# An antibody Fv against a Fis family regulator

The target is a bacterial transcriptional regulator of the Fis family, possibly just one domain of the full protein. The binding site is mostly helical, with some loop residues, and mixes exposed hydrophobic side chains with acidic and polar ones.

Target sequence: MEQNISVNYPESLASSLKMNSSEFSNEMKNISLVKLYEIGRISSTLASKVLKITRLDFLDLLQKYKVSYFANGLESELENDFANA

Starting antibody Fv: VH: DVQLQESGPSLVKPSQTLSLTCSVTGDSITSDSWSWIRKFPGNRLEYMGYVLGNGTIFYNPSLKSRISITRDTSKNQYYLDLNSVTTEDTATYYCANRTGDYWGQGTLVTVSA VL: DIVLTQSPATLSVTPGNSVSLSCRASQSVGFFLHWYQQKSHESPRLLIKYAKYRVSGIPSRFSGSGSGTDFTLSINSVETEDFGMYFCQQSLTPPRTFGGGTKLEIK

Here is the predicted structure of the unmutated complex.
């Protein structure tokens, strides 16, 4: 079983963003993995696996956080996914 | 053999909240993304929003502040709440998975005084 | 919002003939364009995903082409079961949007 890492934030920050604890936690996980992908530190495969979403859903997160889907070759990866399906 | 079924009232009064349930069988709602889509009289389709397998939600900005999508993973159901409805919200409401492979049968909701 | 303009609005065809349906996007959607068929009193049925990939179980007479802003759904040798509404839908830029539809009817 893989060990987990926790990061603490003040609850007042979540409240100021009009989020409950679960929404905030999910949002921070989405943002951090999208950013790590953008700067080339992780693949779309790893990011989507950790987030427990599909690579297609990861595309939606990139758009939500205004990261180009052409960055780091995601369009080609998705095309390969369709060809191999 | 994934199946989706909408349920809820067929008539809602203006200013009330429209609430619908989508029941999913044959797959876990945490393993796919799930949408609400509506079809107005005159064959216009609107993508209302969807929820990812991890719980992240996307809403159509045209419905922001009025729409809420939630889910209950223990019942394998997800829900639509649309607040402050008007007659312009009269439509057939569908649930579907993200890619559109599976659709419910649709439920007509009429908003009338 | 990305506007998808479908043309023609209505297309009349004799069974056995071939047709092409157009979908034009107001800005590039790459290959993230999908085609649906909807017959009266039925739910939409996905035909083509990602511009050109036919969904399993869809007859080979349906094909899709295009990328960017201009997309085409082709139906070779239209059959009587093909009459109904056809919609394109983009999934690249939120919010996801549908075209206004093309009605395919018997001539």
């Amino acid at each position: 079983m893989e060990q987990n890492i926790s990061v603490n934030y003040p609850e007042s920050l979540a409240s100021s963003l009009k989020m409950n604890s679960s929404e905030f936690s999910n949002e921070m996980k989405n943002i951090s993995l999208v950013k790590l992908y953008e700067i080339g530190r992780i693949s779309s495969t790893l990011a989507s696996k950790v987030l427990k979403i599909t690579r297609l859903d990861f595309l939606d997160l990139l758009q939500k956080y205004k990261v180009s889907y052409f960055a780091n070759g995601l369009e080609s990866e998705l095309e390969n996914d369709f060809a191999n399906a | 053999d994934v199946q989706l079924q909408e349920s809820g009232p067929s008539l809602v009064k203006p200013s009330q909240t429209l609430s619908l349930t989508c029941s999913v069988t044959g797959d876990s709602i945490t393993s796919d993304s799930w949408s609400w889509i509506r079809k107005f009289p005159g064959n216009r389709l609107e993508y209302m929003g969807y929820v990812l397998g991890n719980g992240t939600i996307f809403y159509n900005p045209s419905l922001k502040s009025r729409i809420s999508i939630t889910r209950d993973t223990s019942k394998n159901q997800y829900y639509l709440d649309l607040n402050s409805v008007t007659t312009e919200d009269t439509a057939t409401y569908y649930c579907a998975n993200r890619t559109g492979d599976y659709w419910g049968q649709g439920t007509l909701v009429t908003v009338s005084a | 919002d990305i506007v998808l303009t479908q043309s023609p609005a209505t297309l009349s065809v004799t069974p056995g003939n071939s047709v092409s349906l157009s979908c034009r996007a107001s800005q590039s959607v790459g290959f993230f364009l999908h085609w649906y068929q909807q017959k009266s009193h039925e739910s939409p049925r996905l035909l083509i995903k990602y511009a050109k990939y036919r969904v399993s179980g869809i007859p080979s007479r349906f094909s899709g082409s295009g990328s960017g802003t201009d997309f085409t759904l082709s139906i070779n040798s239209v059959e009587t079961e093909d009459f109904g509404m056809y919609f394109c839908q983009q999934s690249l830029t939120p919010p996801r949007t549908f075209g206004g539809g093309t009605k395919l009817e018997i001539k």

All structures and binding outcomes here are computational predictions, and none comes from an assay. Numbering runs sequentially along each chain, not by an antibody scheme. Binder residues are labelled heavy or light, and all others belong to the target.

At the start, heavy Arg98 forms salt bridges with Asp57 and Asp60, and light Arg96 also pairs with Asp60. The heavy CDR-H2 loop reaches from Asn26 and Asn30 across to Lys64, while light-chain aromatics cover the region around Tyr69 and Phe82. Each mutant is made from, and compared with, the working design, meaning the best design so far.

## The CDR-H2 loop and the CDR-L1 aromatics

The first mutant combines heavy L52V/F58E with light G30V/F32W. Heavy Leu52 lies against Ile53, Asp57 and Leu61, and heavy Phe58 against Asp60, Leu61 and Lys64. Light Gly30 has no steady partner, while light Phe32 meets Leu59, Tyr69 and Leu78. If these edits were made, binding would probably be severely compromised. No reliable complex emerges. A glutamate near Asp60 is a plausible liability, but the four edits cannot be separated.

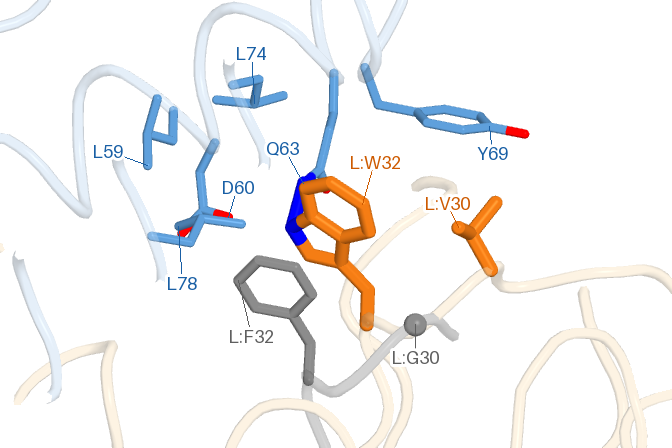
Light F32W/G30V near target Leu59, Tyr69 and Leu78, with old side chains gray, new ones orange and target residues blue. The close-ups each come from a single predicted structure, whose polar contacts are dashed; the discussion ignores those that don't recur across predictions.

Heavy T56G removes a side chain that hydrogen bonds to Asn26 and Asn30 and touches Leu61. Swapping in glycine is predicted to leave a far weaker binder. The model finds no convincing placement for the Fv. Glycine supplies neither hydroxyl nor methyl, and it may also loosen the loop.

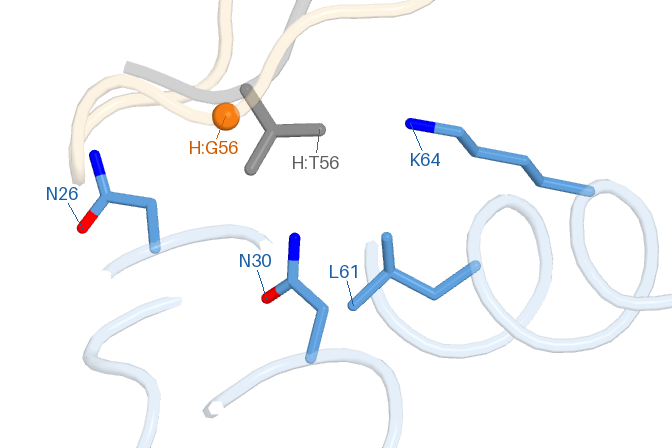
Heavy T56G with target Asn26, Asn30, Leu61 and Lys64.

Heavy L52I changes the branching of the side chain resting on Ile53, Asp57 and Leu61. The calculation suggests better binding, and this mutant becomes the working design. Isoleucine has the same partners, so the contacts alone do not explain the gain. Its beta branch may fit the surface more closely or steady the loop.

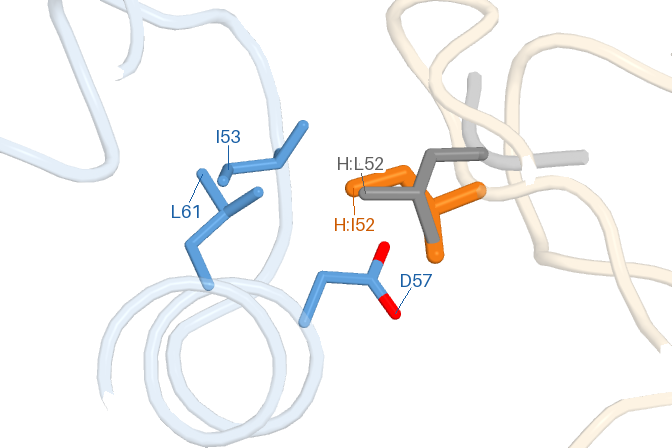
Heavy L52I with target Ile53, Asp57 and Leu61.

Heavy F58I replaces the ring spanning Asp60, Leu61 and Lys64. We can call this a predicted loss for binding, and heavy Phe58 stays. Isoleucine reaches only Asp60. The backbone of heavy Ile57 gains a hydrogen bond to Lys64, but light Phe32 loses Tyr69. A broad ring probably covers this stretch of helix better than a compact branch.

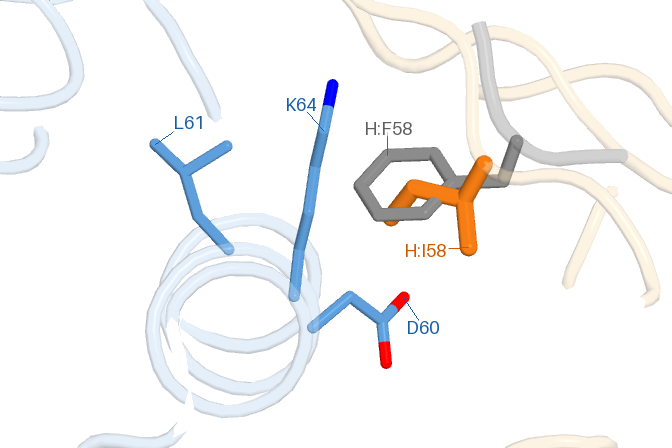
Heavy F58I with target Asp60, Leu61 and Lys64.

Light F31W enlarges a ring that, in the working design, touches Glu75, Leu78, Glu79 and Phe82. With this edit, the complex is expected to form about as readily, so it is not kept. Tryptophan retains those partners and adds a hydrogen bond to Glu75. That bond may do little more than replace one to water.

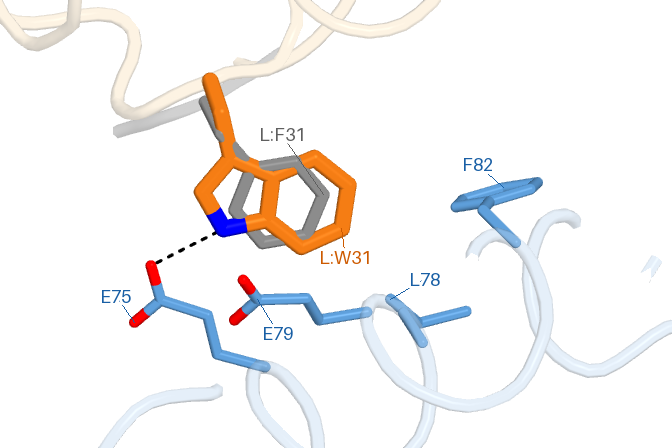
Light F31W with target Glu75, Leu78, Glu79 and Phe82.

## Around Ile53, Gln63 and the target asparagines

Heavy I52N puts an amide where isoleucine contacts Ile53, Asp57 and Leu61. Predicted affinity falls sharply, and the isoleucine stays. Asparagine loses Leu61, heavy Asn54 trades its bond to Asn30 for one to the Leu51 backbone, and light Phe32 leaves Tyr69. A polar group seems poorly suited to the surface between Ile53 and Leu61.

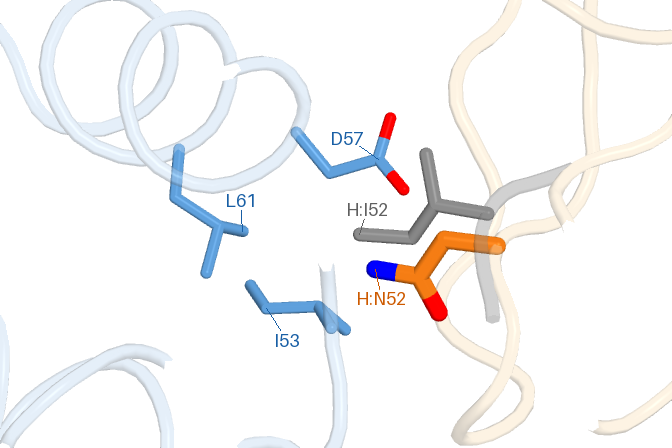
Heavy I52N with target Ile53, Asp57 and Leu61.

Light P94L replaces a proline resting on Gln63. If this edit were made, binding would probably be little changed, and it is set aside. Leucine touches Asp60 as well as Gln63, and its backbone hydrogen bonds to Gln63, something proline's nitrogen cannot do. However, heavy Ile52 loses Leu61 and light Phe32 loses Tyr69, so gains and losses may cancel.

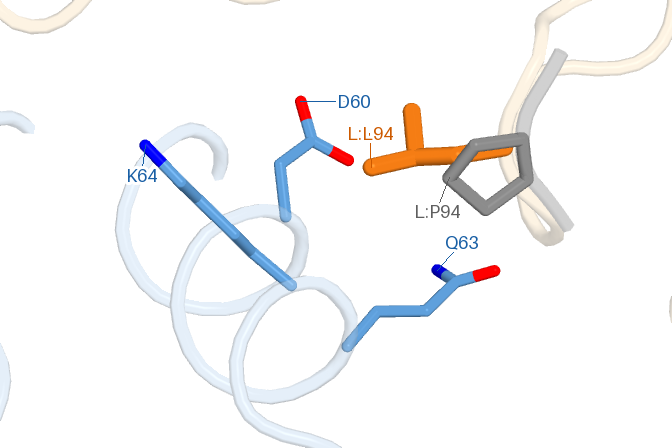
Light P94L with target Asp60, Gln63 and Lys64.

Heavy T56N offers a different polar group in place of the threonine that bonds to Asn26 and Asn30 and touches Leu61. The swap is predicted to leave a much weaker binder, and it is dropped. No dependable bound structure results. Since glycine also fares badly, the position probably needs threonine's particular shape as well as its ability to hydrogen bond.

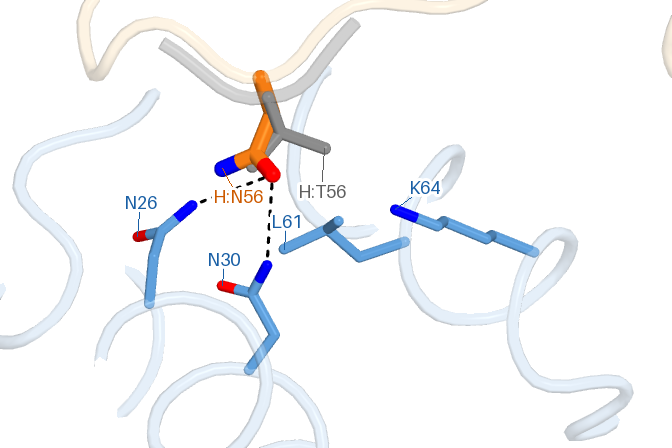
Heavy T56N with target Asn26, Asn30, Leu61 and Lys64.

Heavy N54D changes an amide that now bonds to Asn26 and Asn30 and lies against Ile53. The calculation suggests far poorer binding, so heavy Asn54 remains. The mutant has no trustworthy docked position. Aspartate is nearly the same shape, which points to the added charge or the missing hydrogen bond donor as the likely cause.

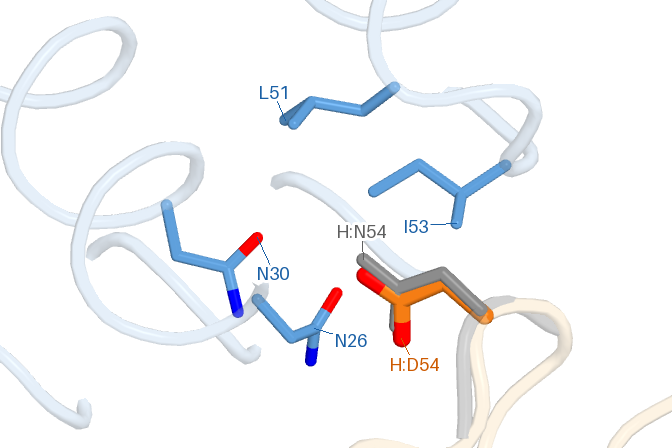
Heavy N54D with target Asn26, Asn30, Leu51 and Ile53.

## The light-chain face, from Asp60 to Phe82

The next mutant joins heavy I52N to light F31L/Y50H/P94G. Heavy Ile52 contacts Ile53, Asp57 and Leu61, and light Phe31 contacts Glu75, Leu78, Glu79 and Phe82. Light Tyr50 covers Leu56 and Phe82, and light Pro94 meets Gln63. This set counts as a predicted loss and is discarded.

Each position now touches less: heavy Asn52 keeps only Asp57, light Leu31 only Glu79 and light His50 only Phe82, while light Gly94 hardly reaches Gln63. Heavy I52N is harmful alone and probably contributes, though the contacts do not explain why the combination suffers less than that single edit.

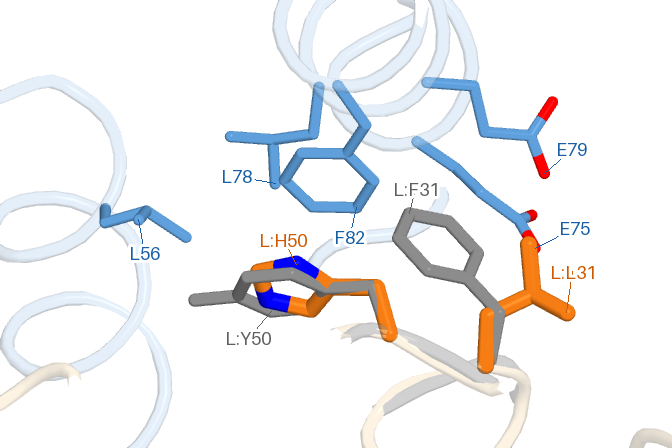
Light F31L/Y50H with target Leu56, Glu75, Leu78, Glu79 and Phe82.

Light G30Y/Y50I/Y53W/L92Y alters all three light-chain loops. Light Gly30 only grazes Tyr69 and Glu75, light Tyr50 covers Leu56 and Phe82, light Tyr53 meets Phe82 and Ala83, and light Leu92 meets Leu59 and Tyr69. With these edits, the complex is expected to form less readily, and the working design stands.

Light Tyr30 finds Phe70 and light Lys49 finds Phe82. But light Ile50 loses Leu56, light Trp53 shifts to Glu79, light Tyr92 makes only glancing contact, and light Phe31 leaves Glu79 and Phe82. The added bulk may disturb the existing fit, though no single edit can be blamed.

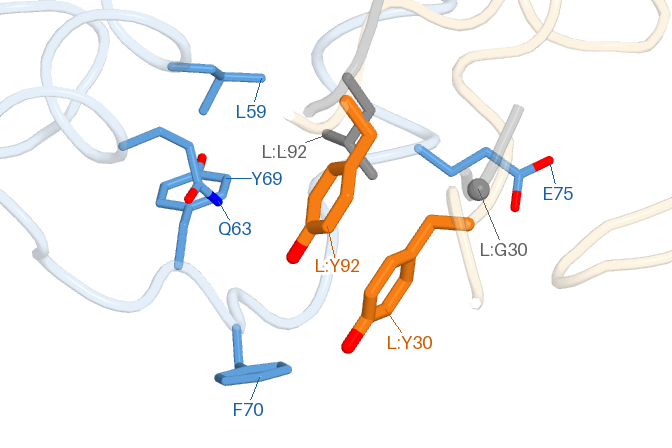
Light L92Y/G30Y with target Leu59, Gln63, Tyr69, Phe70 and Glu75.

Heavy T56N is next paired with light F31Y/L92V/T93Y. Heavy Thr56 engages Asn26, Asn30 and Leu61, and light Phe31 lies along the helix from Glu75 to Phe82. Light Leu92 touches Leu59 and Tyr69, and light Thr93 brushes Gln63. Predicted affinity drops steeply, and nothing is carried forward. The complex cannot be modelled with confidence. Heavy T56N does this by itself, so we learn little about the light-chain edits.

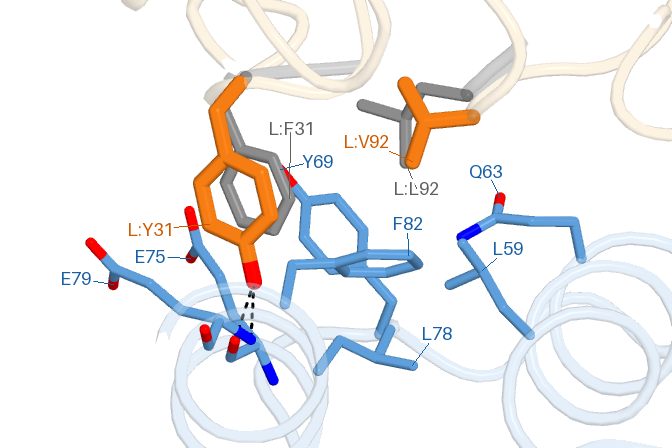
Light F31Y/L92V with target Leu59, Tyr69, Glu75, Leu78 and Phe82.

In light G30K/Y50N/P94L/R96K, the outgoing glycine grazes Tyr69 and Glu75, the tyrosine covers Leu56 and Phe82, the proline rests on Gln63, and the arginine pairs with Asp60. If these edits were made, binding would probably improve, and all four enter the working design.

Light Lys30 forms a salt bridge with Glu75 and lies against Phe70. Light Asn50 keeps Phe82, light Leu94 touches Asp60 and bonds through its backbone to Gln63, and light Lys96 preserves the Asp60 salt bridge. Elsewhere, light Phe32 trades Tyr69 for Phe82, light Leu92 gains Phe70, heavy Thr56 gains Lys64 and heavy Ile52 loses Leu61. The new charge pair is an attractive explanation, especially as light P94L alone changes little, but the credit belongs to the set.

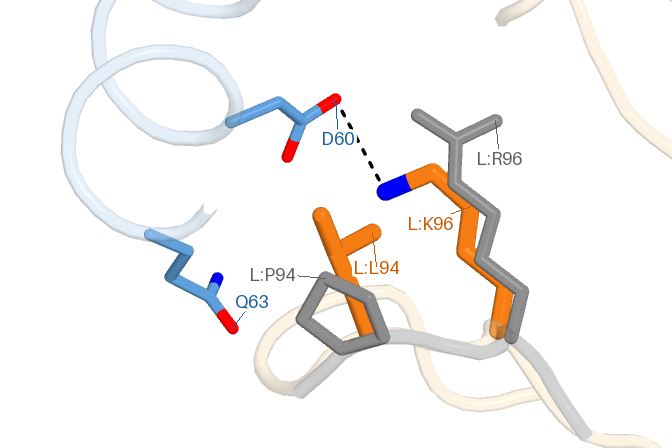
Light P94L/R96K with target Asp60 and Gln63.

## The Asn30 edge and the Leu56 to Lys64 helix

Heavy N54R lengthens a residue that, in the new working design, bonds to Asn30 and touches Ile53. Swapping in arginine is predicted to leave a far weaker binder, and it is rejected. Arginine bonds to the Leu51 backbone and lies against Lys29 and Lys52, with its charge close to that of Lys29. Heavy Thr56 also loses Lys64. Repulsion and the lost Asn30 bond probably both matter.

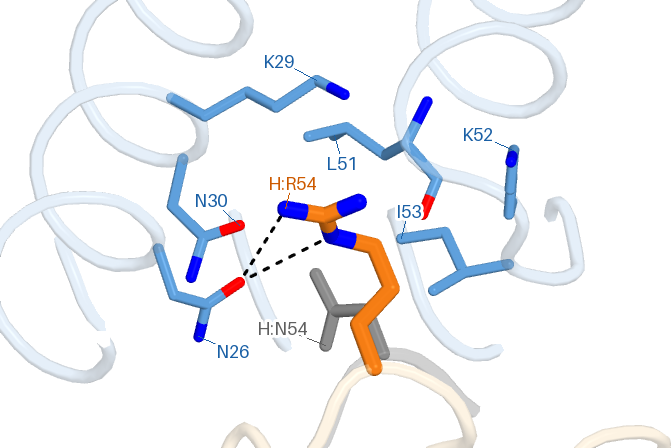
Heavy N54R with target Lys29, Asn30, Leu51, Lys52 and Ile53.

Heavy N54D returns on this background, again replacing the amide that engages Asn30 and Ile53. The calculation suggests much poorer binding, so the asparagine stays. This time a complex can be modelled: aspartate keeps Ile53 but loses the Asn30 bond, and heavy Thr56 shifts from Lys64 to Leu61. With either charge disfavored, a small neutral amide appears to suit this spot.

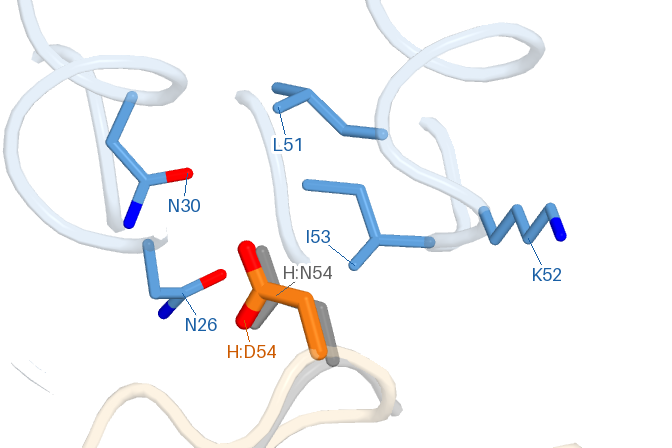
Heavy N54D with target Asn26, Asn30, Lys52 and Ile53.

Light S91D changes a serine that makes only faint contact with Asp60. We can call this a predicted win for binding, and it joins the working design. The aspartate merely brushes Leu56, so target contacts do not account for the gain. It might help position nearby basic residues of the binder, but that is conjecture.

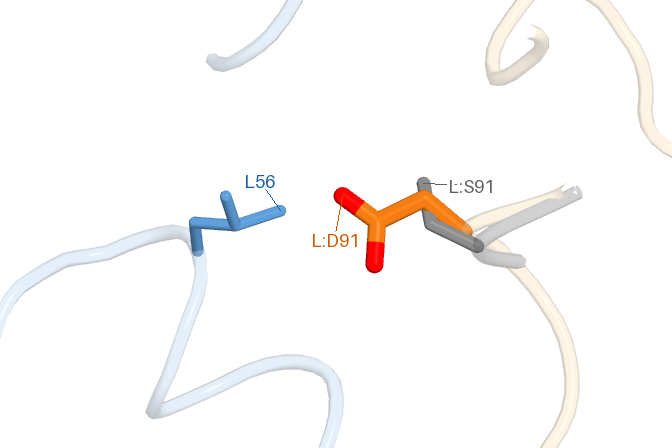
Light S91D with target Leu56.

Heavy F58R puts a positive charge in place of the ring covering Asp60, Leu61 and Lys64. With this edit, the complex is expected to form far less readily, and the ring is retained. Arginine touches only Lys64 and makes no salt bridge with Asp60. Light Leu94 loses Asp60, although heavy Tyr50 now rests on it and heavy Ile52 and Thr56 reach Leu61. As with isoleucine, lost coverage is the likely problem, perhaps worsened by the like charge of Lys64.

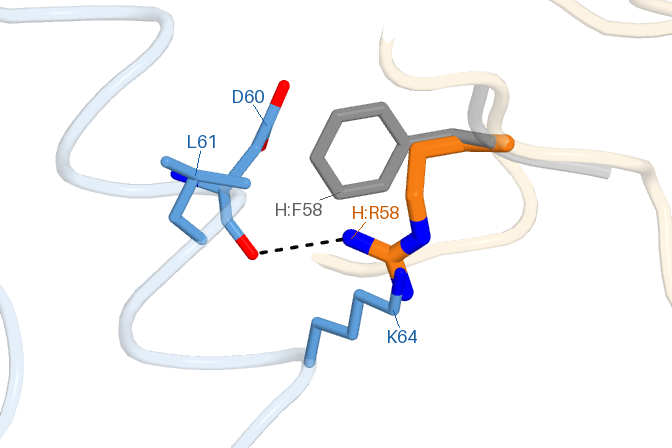
Heavy F58R with target Asp60, Leu61 and Lys64.

Light T93L replaces a threonine that skims Gln63. Predicted affinity stays about the same, and the edit is not adopted. Leucine only skims Gln63 and Tyr69, probably burying too little surface to matter.

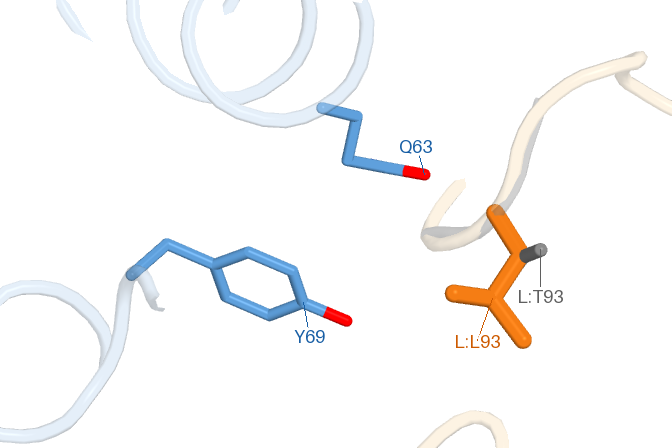
Light T93L with target Gln63 and Tyr69.

## The whole interface

The best design carries heavy L52I and light G30K/Y50N/S91D/P94L/R96K. It is predicted to bind far better than the starting Fv, with moderate confidence in the modelled interface.

Final sequence: VH: DVQLQESGPSLVKPSQTLSLTCSVTGDSITSDSWSWIRKFPGNRLEYMGYVIGNGTIFYNPSLKSRISITRDTSKNQYYLDLNSVTTEDTATYYCANRTGDYWGQGTLVTVSA VL: DIVLTQSPATLSVTPGNSVSLSCRASQSVKFFLHWYQQKSHESPRLLIKNAKYRVSGIPSRFSGSGSGTDFTLSINSVETEDFGMYFCQQDLTLPKTFGGGTKLEIK

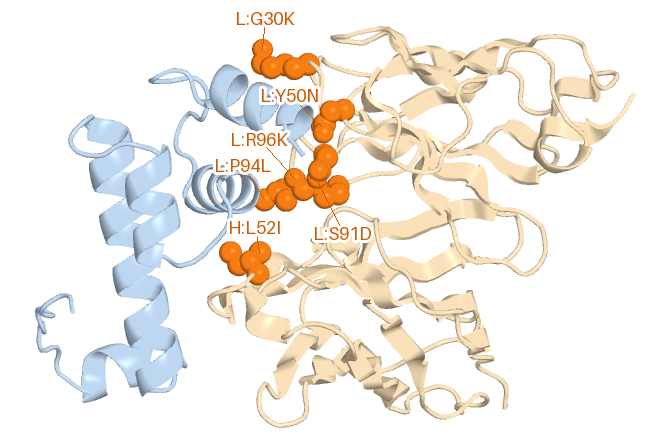
The final complex, with the target pale blue, the binder pale orange and side chains that differ from the start shown as orange spheres.

The predictions favor a precise fit along CDR-H2. Heavy Ile52 supplies a branched hydrophobe against Ile53, heavy Asn54 a neutral amide for Asn30, and heavy Thr56 a hydroxyl for Asn26 and Asn30. Heavy Phe58 lays a ring across Asp60, Leu61 and Lys64.

The favored design meets the target's acids with positive charge: heavy Arg98 at Asp57 and Asp60, light Lys96 at Asp60 and light Lys30 at Glu75. Heavy Ser33 and Tyr50 add hydrogen bonds to Asp57 and Asp60, respectively. These contacts are not tested individually. Light Phe31 and Phe32 cover the surface around Leu78 and Phe82, with tryptophan tolerated at light 31, and light Leu92 and Leu94 sit by Gln63. Aspartate is favored at light 91 for unclear reasons.

The predictions argue against a polar amide at heavy 52, either charge at heavy 54, replacing heavy Thr56 with glycine or asparagine, and giving up the ring at heavy 58. Extra bulk or an extra hydrogen bond on the light-chain side does not by itself promise a gain.